Variants of a minibinder against GDP-mannose pyrophosphatase

A phenylalanine lay on a helical face of GDP-mannose pyrophosphatase from Pseudomonadota, with charged side chains on one side and a largely hydrophobic patch on the other. This face was the site for a 75-residue minibinder. All structures and effects on binding came from computation and should be read as plausible estimates, since none was measured.

Target sequence: MIFRKKLKNLQLSNNINLINKKFKKNQYYHYLKTPNLSLVIPIINNKIIVVSQKRIPINKINYEFPCGNIEKNETPLITAKKELLEETGFESNKFIKVISFYTEPGRLTSKMNVFFSKELIKIGNPEKGIKIHLFDKRKIFELIKNNRFNNSSHIAAFLFFLNQRIT

Starting binder sequence: SPYLDPDFDFAEFKRALERTGDPFDAFVRAFFRAFNRASRRFGPVDIVAFFRAFLRAFSRSSEDDGSGAMEAFLS

This is the structural model for those sequences.
Amino acid sequence: MIFRKKLKNLQLSNNINLINKKFKKNQYYHYLKTPNLSLVIPIINNKIIVVSQKRIPINKINYEFPCGNIEKNETPLITAKKELLEETGFESNKFIKVISFYTEPGRLTSKMNVFFSKELIKIGNPEKGIKIHLFDKRKIFELIKNNRFNNSSHIAAFLFFLNQRIT
Amino acid sequence: SPYLDPDFDFAEFKRALERTGDPFDAFVRAFFRAFNRASRRFGPVDIVAFFRAFLRAFSRSSEDDGSGAMEAFLS
Repeated sequence: MIFRKKLKNLQLSNNINLINKKFKKNQYYHYLKTPNLSLVIPIINNKIIVVSQKRIPINKINYEFPCGNIEKNETPLITAKKELLEETGFESNKFIKVISFYTEPGRLTSKMNVFFSKELIKIGNPEKGIKIHLFDKRKIFELIKNNRFNNSSHIAAFLFFLNQRIT
Repeated sequence: SPYLDPDFDFAEFKRALERTGDPFDAFVRAFFRAFNRASRRFGPVDIVAFFRAFLRAFSRSSEDDGSGAMEAFLS
């Protein structure tokens, strides 16, 4: 007689684990354990640095803010500084926290940490495959409206940033 | 149901525009007033879904009024 084994968890990559949590008798809830994130909205006067790159899952160029995985033993702020530098070549010592929120809590564990930064100094170049744009807020709204700035967590970050500045 | 019929006060947009002279600022203030009201009524609201619904409502109100507010906002 062979006993049925529990459905096992699966490491898909260094940063992504498939979790199979027993939910009810003979039922499992499937979700991904994914890294928390830092996002930075980099401000130059009345304009904002926006990045664009081809995203593998959607096979499209998407407009976004600099954003990346928080690695083990990094704080959200350290990651925000790192991702700003790596993706844009800019550095800043003035980061202000905006908000944190879960990106897709139905299936992902990731929490987004949102900052804006100012007093930027360019000290390097953007990562290969990343283009930099300097847009005012109206242009970003246009890109959201026409689905070119099309990551819902980044749209939420932008809206919460705008709310913080008018209160 | 906050996503189907956002509470939008076009008169509030116009008053904010008169105070600031900035259609973008007036739009953002009108949006967050509506979003905050919806959040109080219905609890946590998906801000992106609400934003898309609000844009539709704002565009309809701007066209009905004939003021060109949407064009000014996006230009």

The binder met the site mainly through its second and third helices. Its Phe24, Phe27 and Phe51 gathered around that target phenylalanine, Phe141, while its Phe31, Phe32, Ile47 and Phe51 lay against target Leu159. Below, residues numbered up to 75 belong to the binder and higher ones to the target. Each variant was compared with its parent sequence, the best design up to that point.

With arginine in place of Asp64, the predicted interaction was undisturbed. Neither side chain at this third-helix position kept in contact with the target, which probably explained the tolerance of a charge reversal. The mutation was not kept.

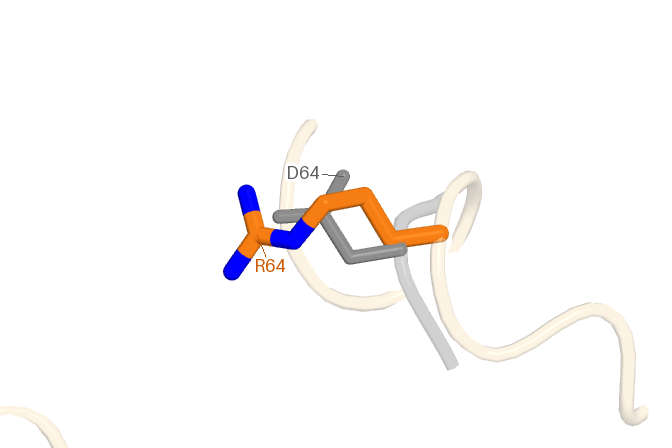
Arginine (orange) in place of Asp64 (gray), with no target residue (blue in the other close-ups) near enough to be drawn. Only one of the repeated predictions is pictured each time, with dashes for its possible hydrogen bonds; a bond that most other predictions lack is treated as absent in the text.

The sequence containing tryptophan in place of Phe24 and arginine in place of Phe27 was predicted to bind far more loosely. In the parent, Phe24 lay among target Lys137, Arg138, Phe141 and Leu162, and Phe27 touched Phe141. The variant could not be placed reliably and was dropped. Extra bulk, a charge beside Phe141, or both may have been responsible.

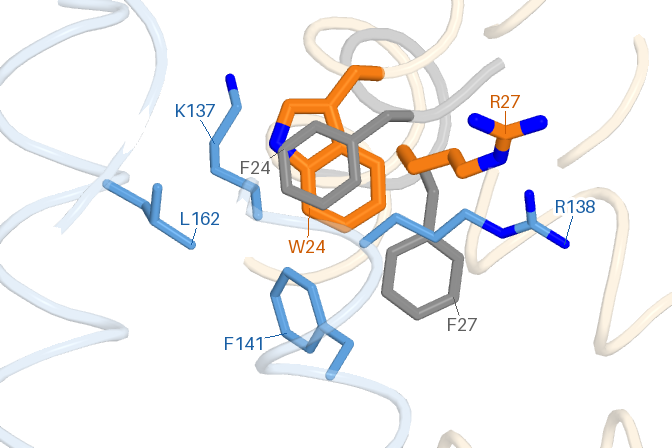
Tryptophan in place of Phe24 and arginine in place of Phe27, with target Lys137, Arg138, Phe141 and Leu162.

For serine in place of Phe24 and aspartate in place of Ala72, computed binding deteriorated relative to the parent sequence, which was retained. Ser24 only grazed target Lys137. Asp72 gained a backbone hydrogen bond to Arg138, which alanine had merely brushed, and binder Asp25 formed a salt bridge with Lys137. These polar gains apparently could not replace the lost aromatic packing.

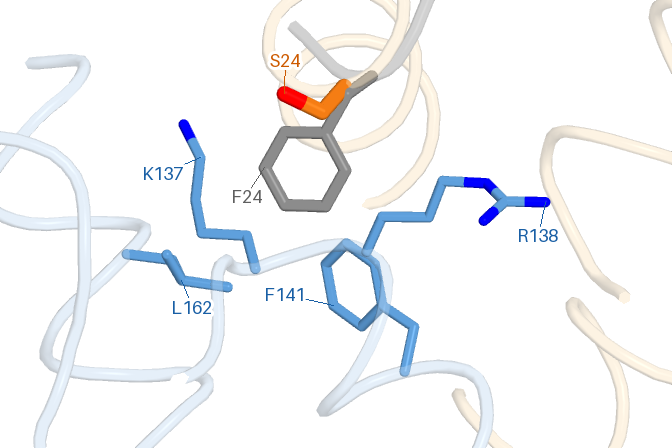
Serine in place of Phe24, with target Lys137, Arg138, Phe141 and Leu162.

Tryptophan was tried in place of Phe32, and modelled binding held steady. The larger ring on the second helix still touched target Leu159 and Asn163 and also reached Phe160. The extra contact brought no evident benefit, and the parent stood.

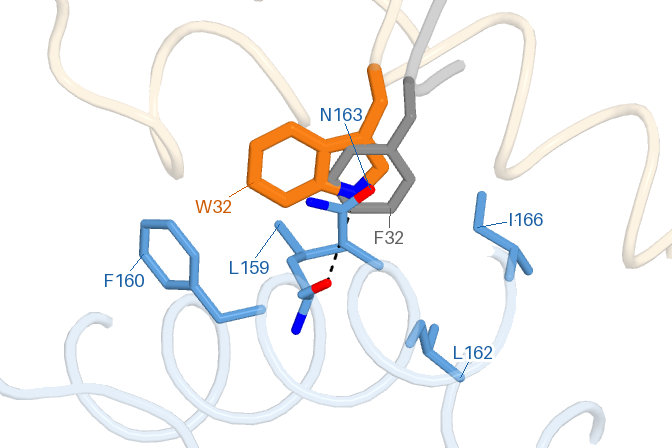
Tryptophan in place of Phe32, with target Leu159, Phe160 and Asn163.

The variant with threonine in place of Phe27 was expected to bind worse and was set aside. Threonine lost the contact with target Phe141, and binder Phe24 and Val28 lost theirs with Leu162. The ring at position 27 therefore seemed both to cover Phe141 and to help seat the second helix.

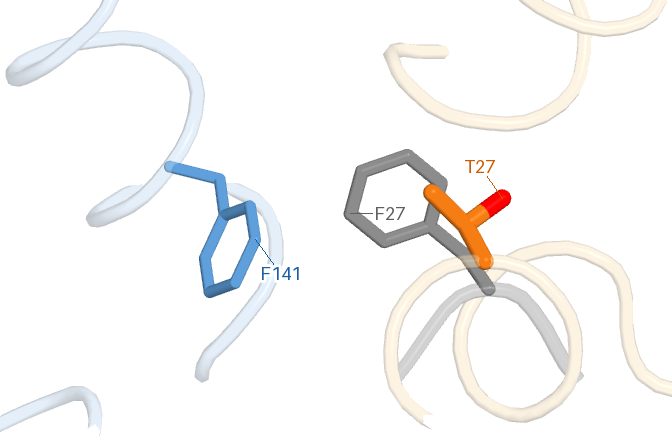
Threonine in place of Phe27, with target Phe141.

With tryptophan in place of Phe32 and glutamate in place of Ser59, the predicted interaction was reinforced. Trp32 lay against target Leu159, Phe160 and Asn163 and donated a hydrogen bond to the Leu159 backbone. On the third helix, Glu59 formed a salt bridge with Lys145, where serine had made no lasting contact. Because tryptophan alone had been neutral, the gain probably required the glutamate. Both mutations were carried forward.

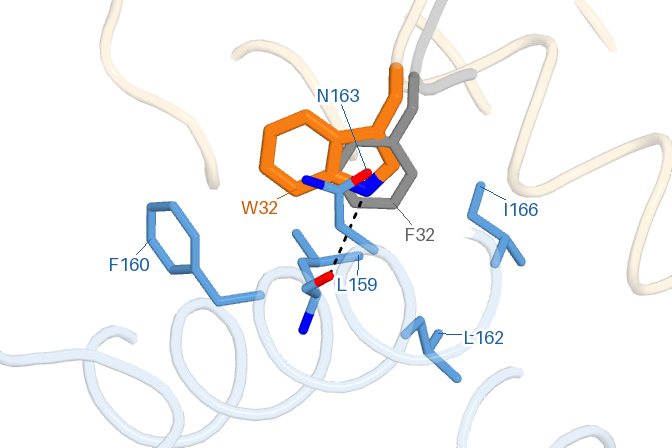
Tryptophan in place of Phe32, with target Leu159, Phe160 and Asn163.

The sequence containing tryptophan in place of Glu59 was predicted to bind much more loosely. The indole rested against target Lys145, but the salt bridge was gone, suggesting that charge mattered more here than contact area. Glu59 was retained.

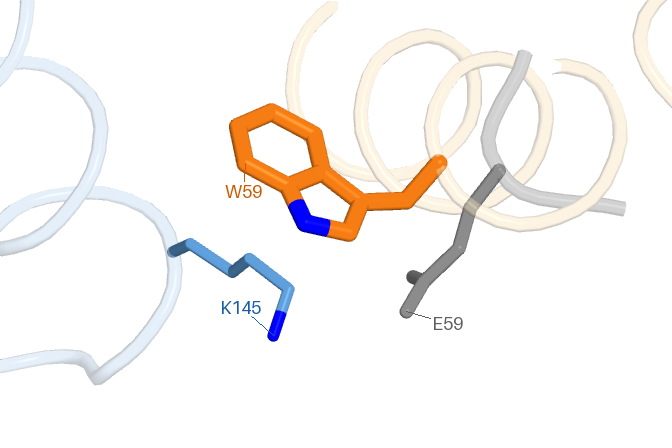
Tryptophan in place of Glu59, with target Lys145.

For leucine in place of Glu59, computed binding deteriorated. Leucine likewise touched target Lys145 without pairing with its charge, and binder Phe24 lost contact with Arg138. This second hydrophobic replacement again pointed to the value of the salt bridge, and it was not kept.

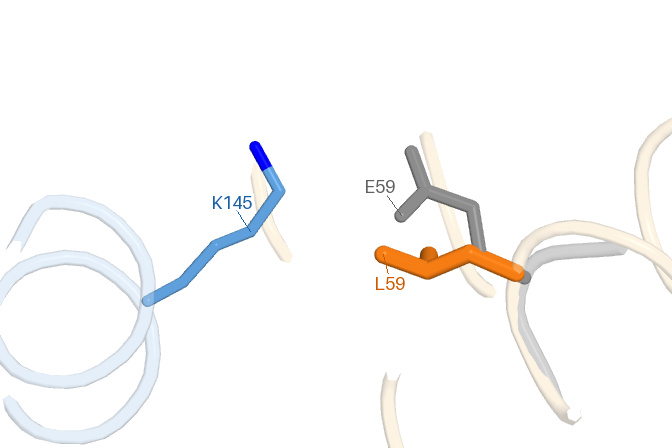
Leucine in place of Glu59, with target Lys145.

Tyrosine was tried in place of both Phe27 and Leu74, and modelled binding held steady. Tyr27 preserved the aromatic contact with target Phe141. On the fourth helix, Tyr74 met Phe141 and Glu142, whereas leucine had only brushed Arg138, but binder Ser75 lost its backbone hydrogen bond to Arg138. Gains and losses may have cancelled, and the parent stood.

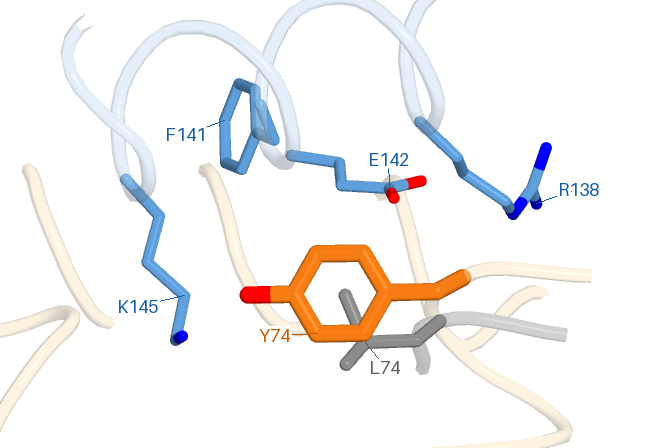
Tyrosine in place of Leu74, with target Arg138, Phe141, Glu142 and Lys145.

The variant with tyrosine in place of Phe24 and leucine in place of Val48 was expected to bind far worse and was discarded. Val48 had fitted against target Ser152, Ile155 and Ala156, and Phe24 had been closely surrounded. Either enlargement might have crowded the interface, but no dependable bound structure emerged to show which.

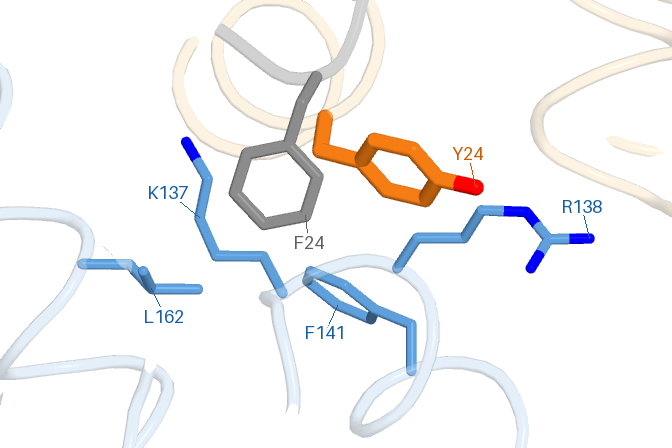
Tyrosine in place of Phe24, with target Lys137, Arg138, Phe141 and Leu162.

With glutamine in place of Trp32, the predicted interaction was severely undermined. Glutamine touched target Asn163 and hydrogen-bonded to the Leu162 backbone, but gave up Leu159 and Phe160. Binder Phe24 also lost Leu162, Val28 lost Ile166, and Arg29 lost its hydrogen bond to the Ile166 backbone. An aromatic ring here appeared to anchor the second helix, and Trp32 stayed.

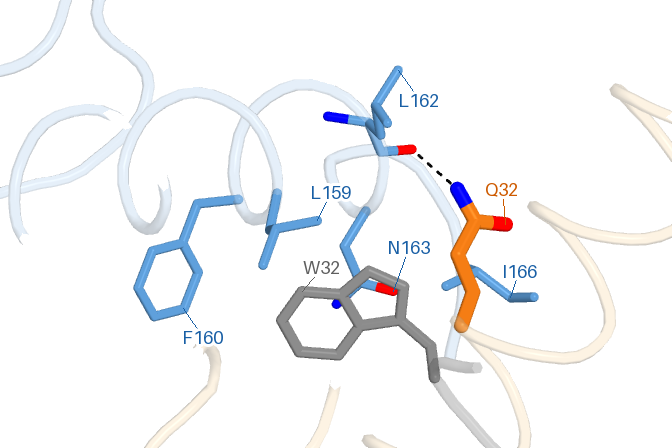
Glutamine in place of Trp32, with target Leu159, Phe160, Leu162, Asn163 and Ile166.

The sequence containing phenylalanine in place of Arg52 was predicted to bind more tightly. This third-helix position exchanged a hydrogen bond to target Asn147 for nonpolar contact with Ile144. Covering that hydrophobic side chain presumably outweighed the loss of both the bond and the contacts of binder Val28 and Arg29 with Ile166. The variant became the parent sequence.

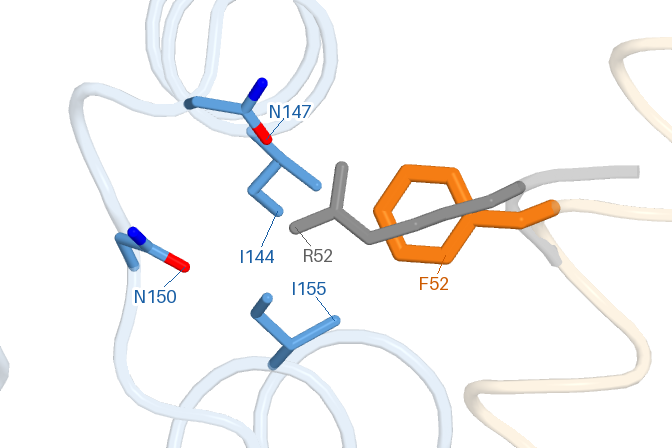
Phenylalanine in place of Arg52, with target Ile144, Asn147, Asn150 and Ile155.

For glutamate in place of Phe27 and tryptophan in place of Val28, computed binding deteriorated sharply. The original residues had touched target Phe141 and Leu162, respectively, and the variant found no trustworthy placement. A charge against Phe141 and excess bulk against Leu162 were both plausible causes. Neither mutation was kept.

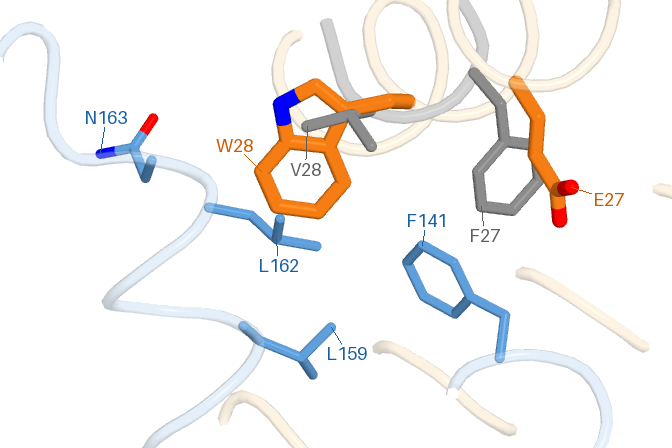
Glutamate in place of Phe27 and tryptophan in place of Val28, with target Phe141, Leu159, Leu162 and Asn163.

Valine was tried in place of Phe73, and modelled binding rose. Phe73, on the fourth helix, had touched target Arg138 and Phe141 and made a backbone hydrogen bond to Arg138. Valine kept only Phe141, but binder Leu74 now reached Phe141 and Glu142, and Val48 regained Ser152. The smaller side chain may have let its neighbour settle closer. It was carried forward.

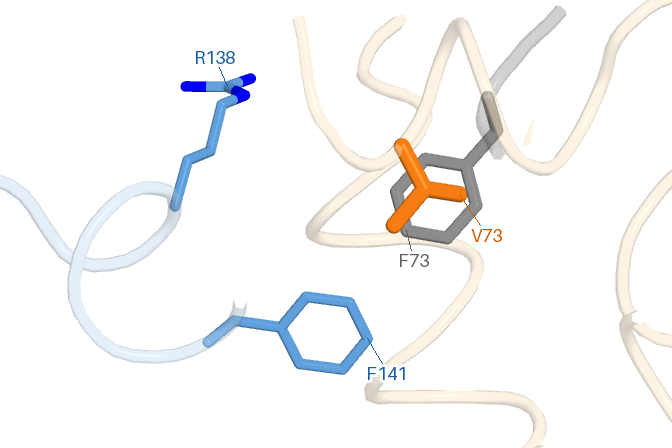
Valine in place of Phe73, with target Arg138 and Phe141.

The variant with arginine in place of Asp64, made on this newer parent, was expected to bind about equally well. Position 64 again stayed clear of the target, and binder Val48 lost contact with Ser152 at no apparent cost. Asp64 was retained.

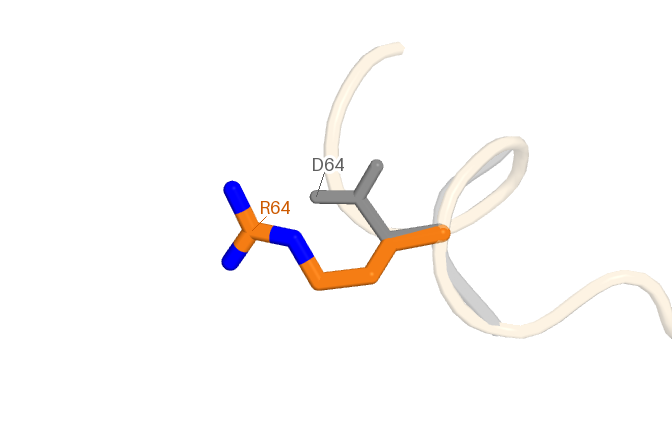
Arginine in place of Asp64, with no target residue near enough to be drawn.

With lysine in place of Val73, the predicted interaction was undermined. Lysine made no lasting contact with the target, binder Leu74 lost Glu142, and Ser75 lost its backbone hydrogen bond to Arg138. A positive charge probably suited neither the ring of Phe141 nor nearby Arg138, and Val73 stayed.

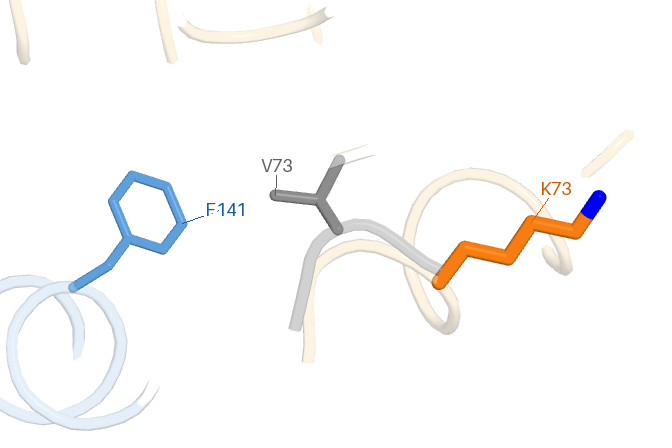
Lysine in place of Val73, with target Phe141.

The sequence containing phenylalanine in place of Leu74 was predicted to bind far more loosely and was dropped. The ring kept target Phe141 but exchanged Glu142 for Lys145, while binder Val73 lost Phe141. These shifts did not fully explain so large a decline. Tyrosine had been tolerated here alongside Tyr27 and Phe73, so the cost of a ring may have depended on its surroundings.

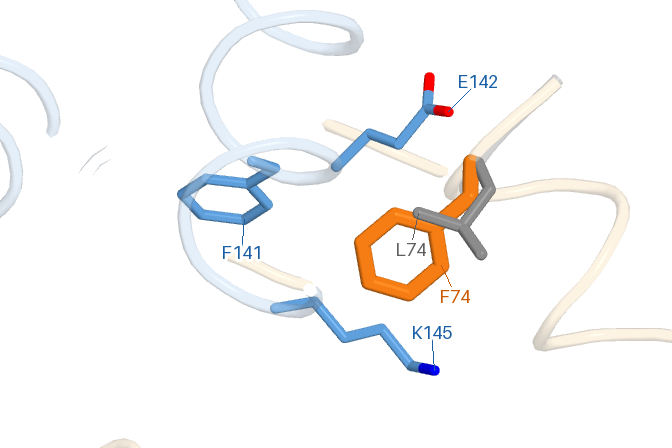
Phenylalanine in place of Leu74, with target Phe141, Glu142 and Lys145.

For leucine in place of Phe51 and phenylalanine in place of Leu74, computed binding deteriorated, and the parent stood. Leu51 still touched target Phe141 and Leu159, while Phe74 touched only Phe141. Binder Arg29 regained Ile166, but Phe52 lost Ile155, and both Leu55 and Glu59 parted from Lys145. The decline was milder than with Phe74 alone, so it could not be blamed on Leu51.

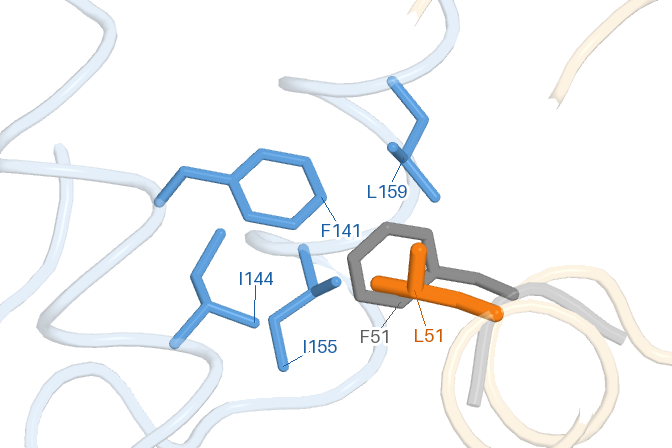
Leucine in place of Phe51, with target Phe141, Ile144, Ile155 and Leu159.

The best design overall carried tryptophan in place of Phe32, phenylalanine in place of Arg52, glutamate in place of Ser59 and valine in place of Phe73. It was predicted to bind far better than the starting sequence, and its interface was modelled with confidence.

Final binder sequence: SPYLDPDFDFAEFKRALERTGDPFDAFVRAFWRAFNRASRRFGPVDIVAFFFAFLRAFERSSEDDGSGAMEAVLS

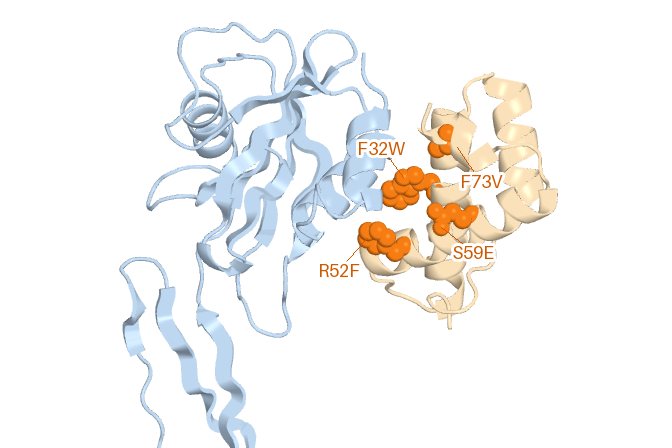
The final complex, with the target in pale blue, the binder in pale orange and the side chains that differ from the start as orange spheres.

Taken together, the predictions favored a hydrophobic binder face over target Phe141 and Leu159, bordered by complementary charges. At its centre they favored phenylalanine at position 24 and aromatic rings at 27 and 32, supported by Val28, Phe31, Ile47, Val48 and Phe51. Phenylalanine at 52 extended this face to target Ile144 and Ile155, and aliphatic residues at 73 and 74 completed the cover of Phe141. At the rim, they favored glutamate at 59 opposite target Lys145, while binder Asp22, which was never varied, paired with Arg138.

The predictions disfavored small or polar replacements for the rings at 24, 27 and 32, hydrophobic residues at 59, lysine at 73, and phenylalanine at 74 beside Val73. Added bulk at 24, 28 or 48 and charge at 27 also appeared risky, although these, like serine at 24, were seen only in paired mutations. Reversing the charge at 64, away from the interface, offered no predicted benefit.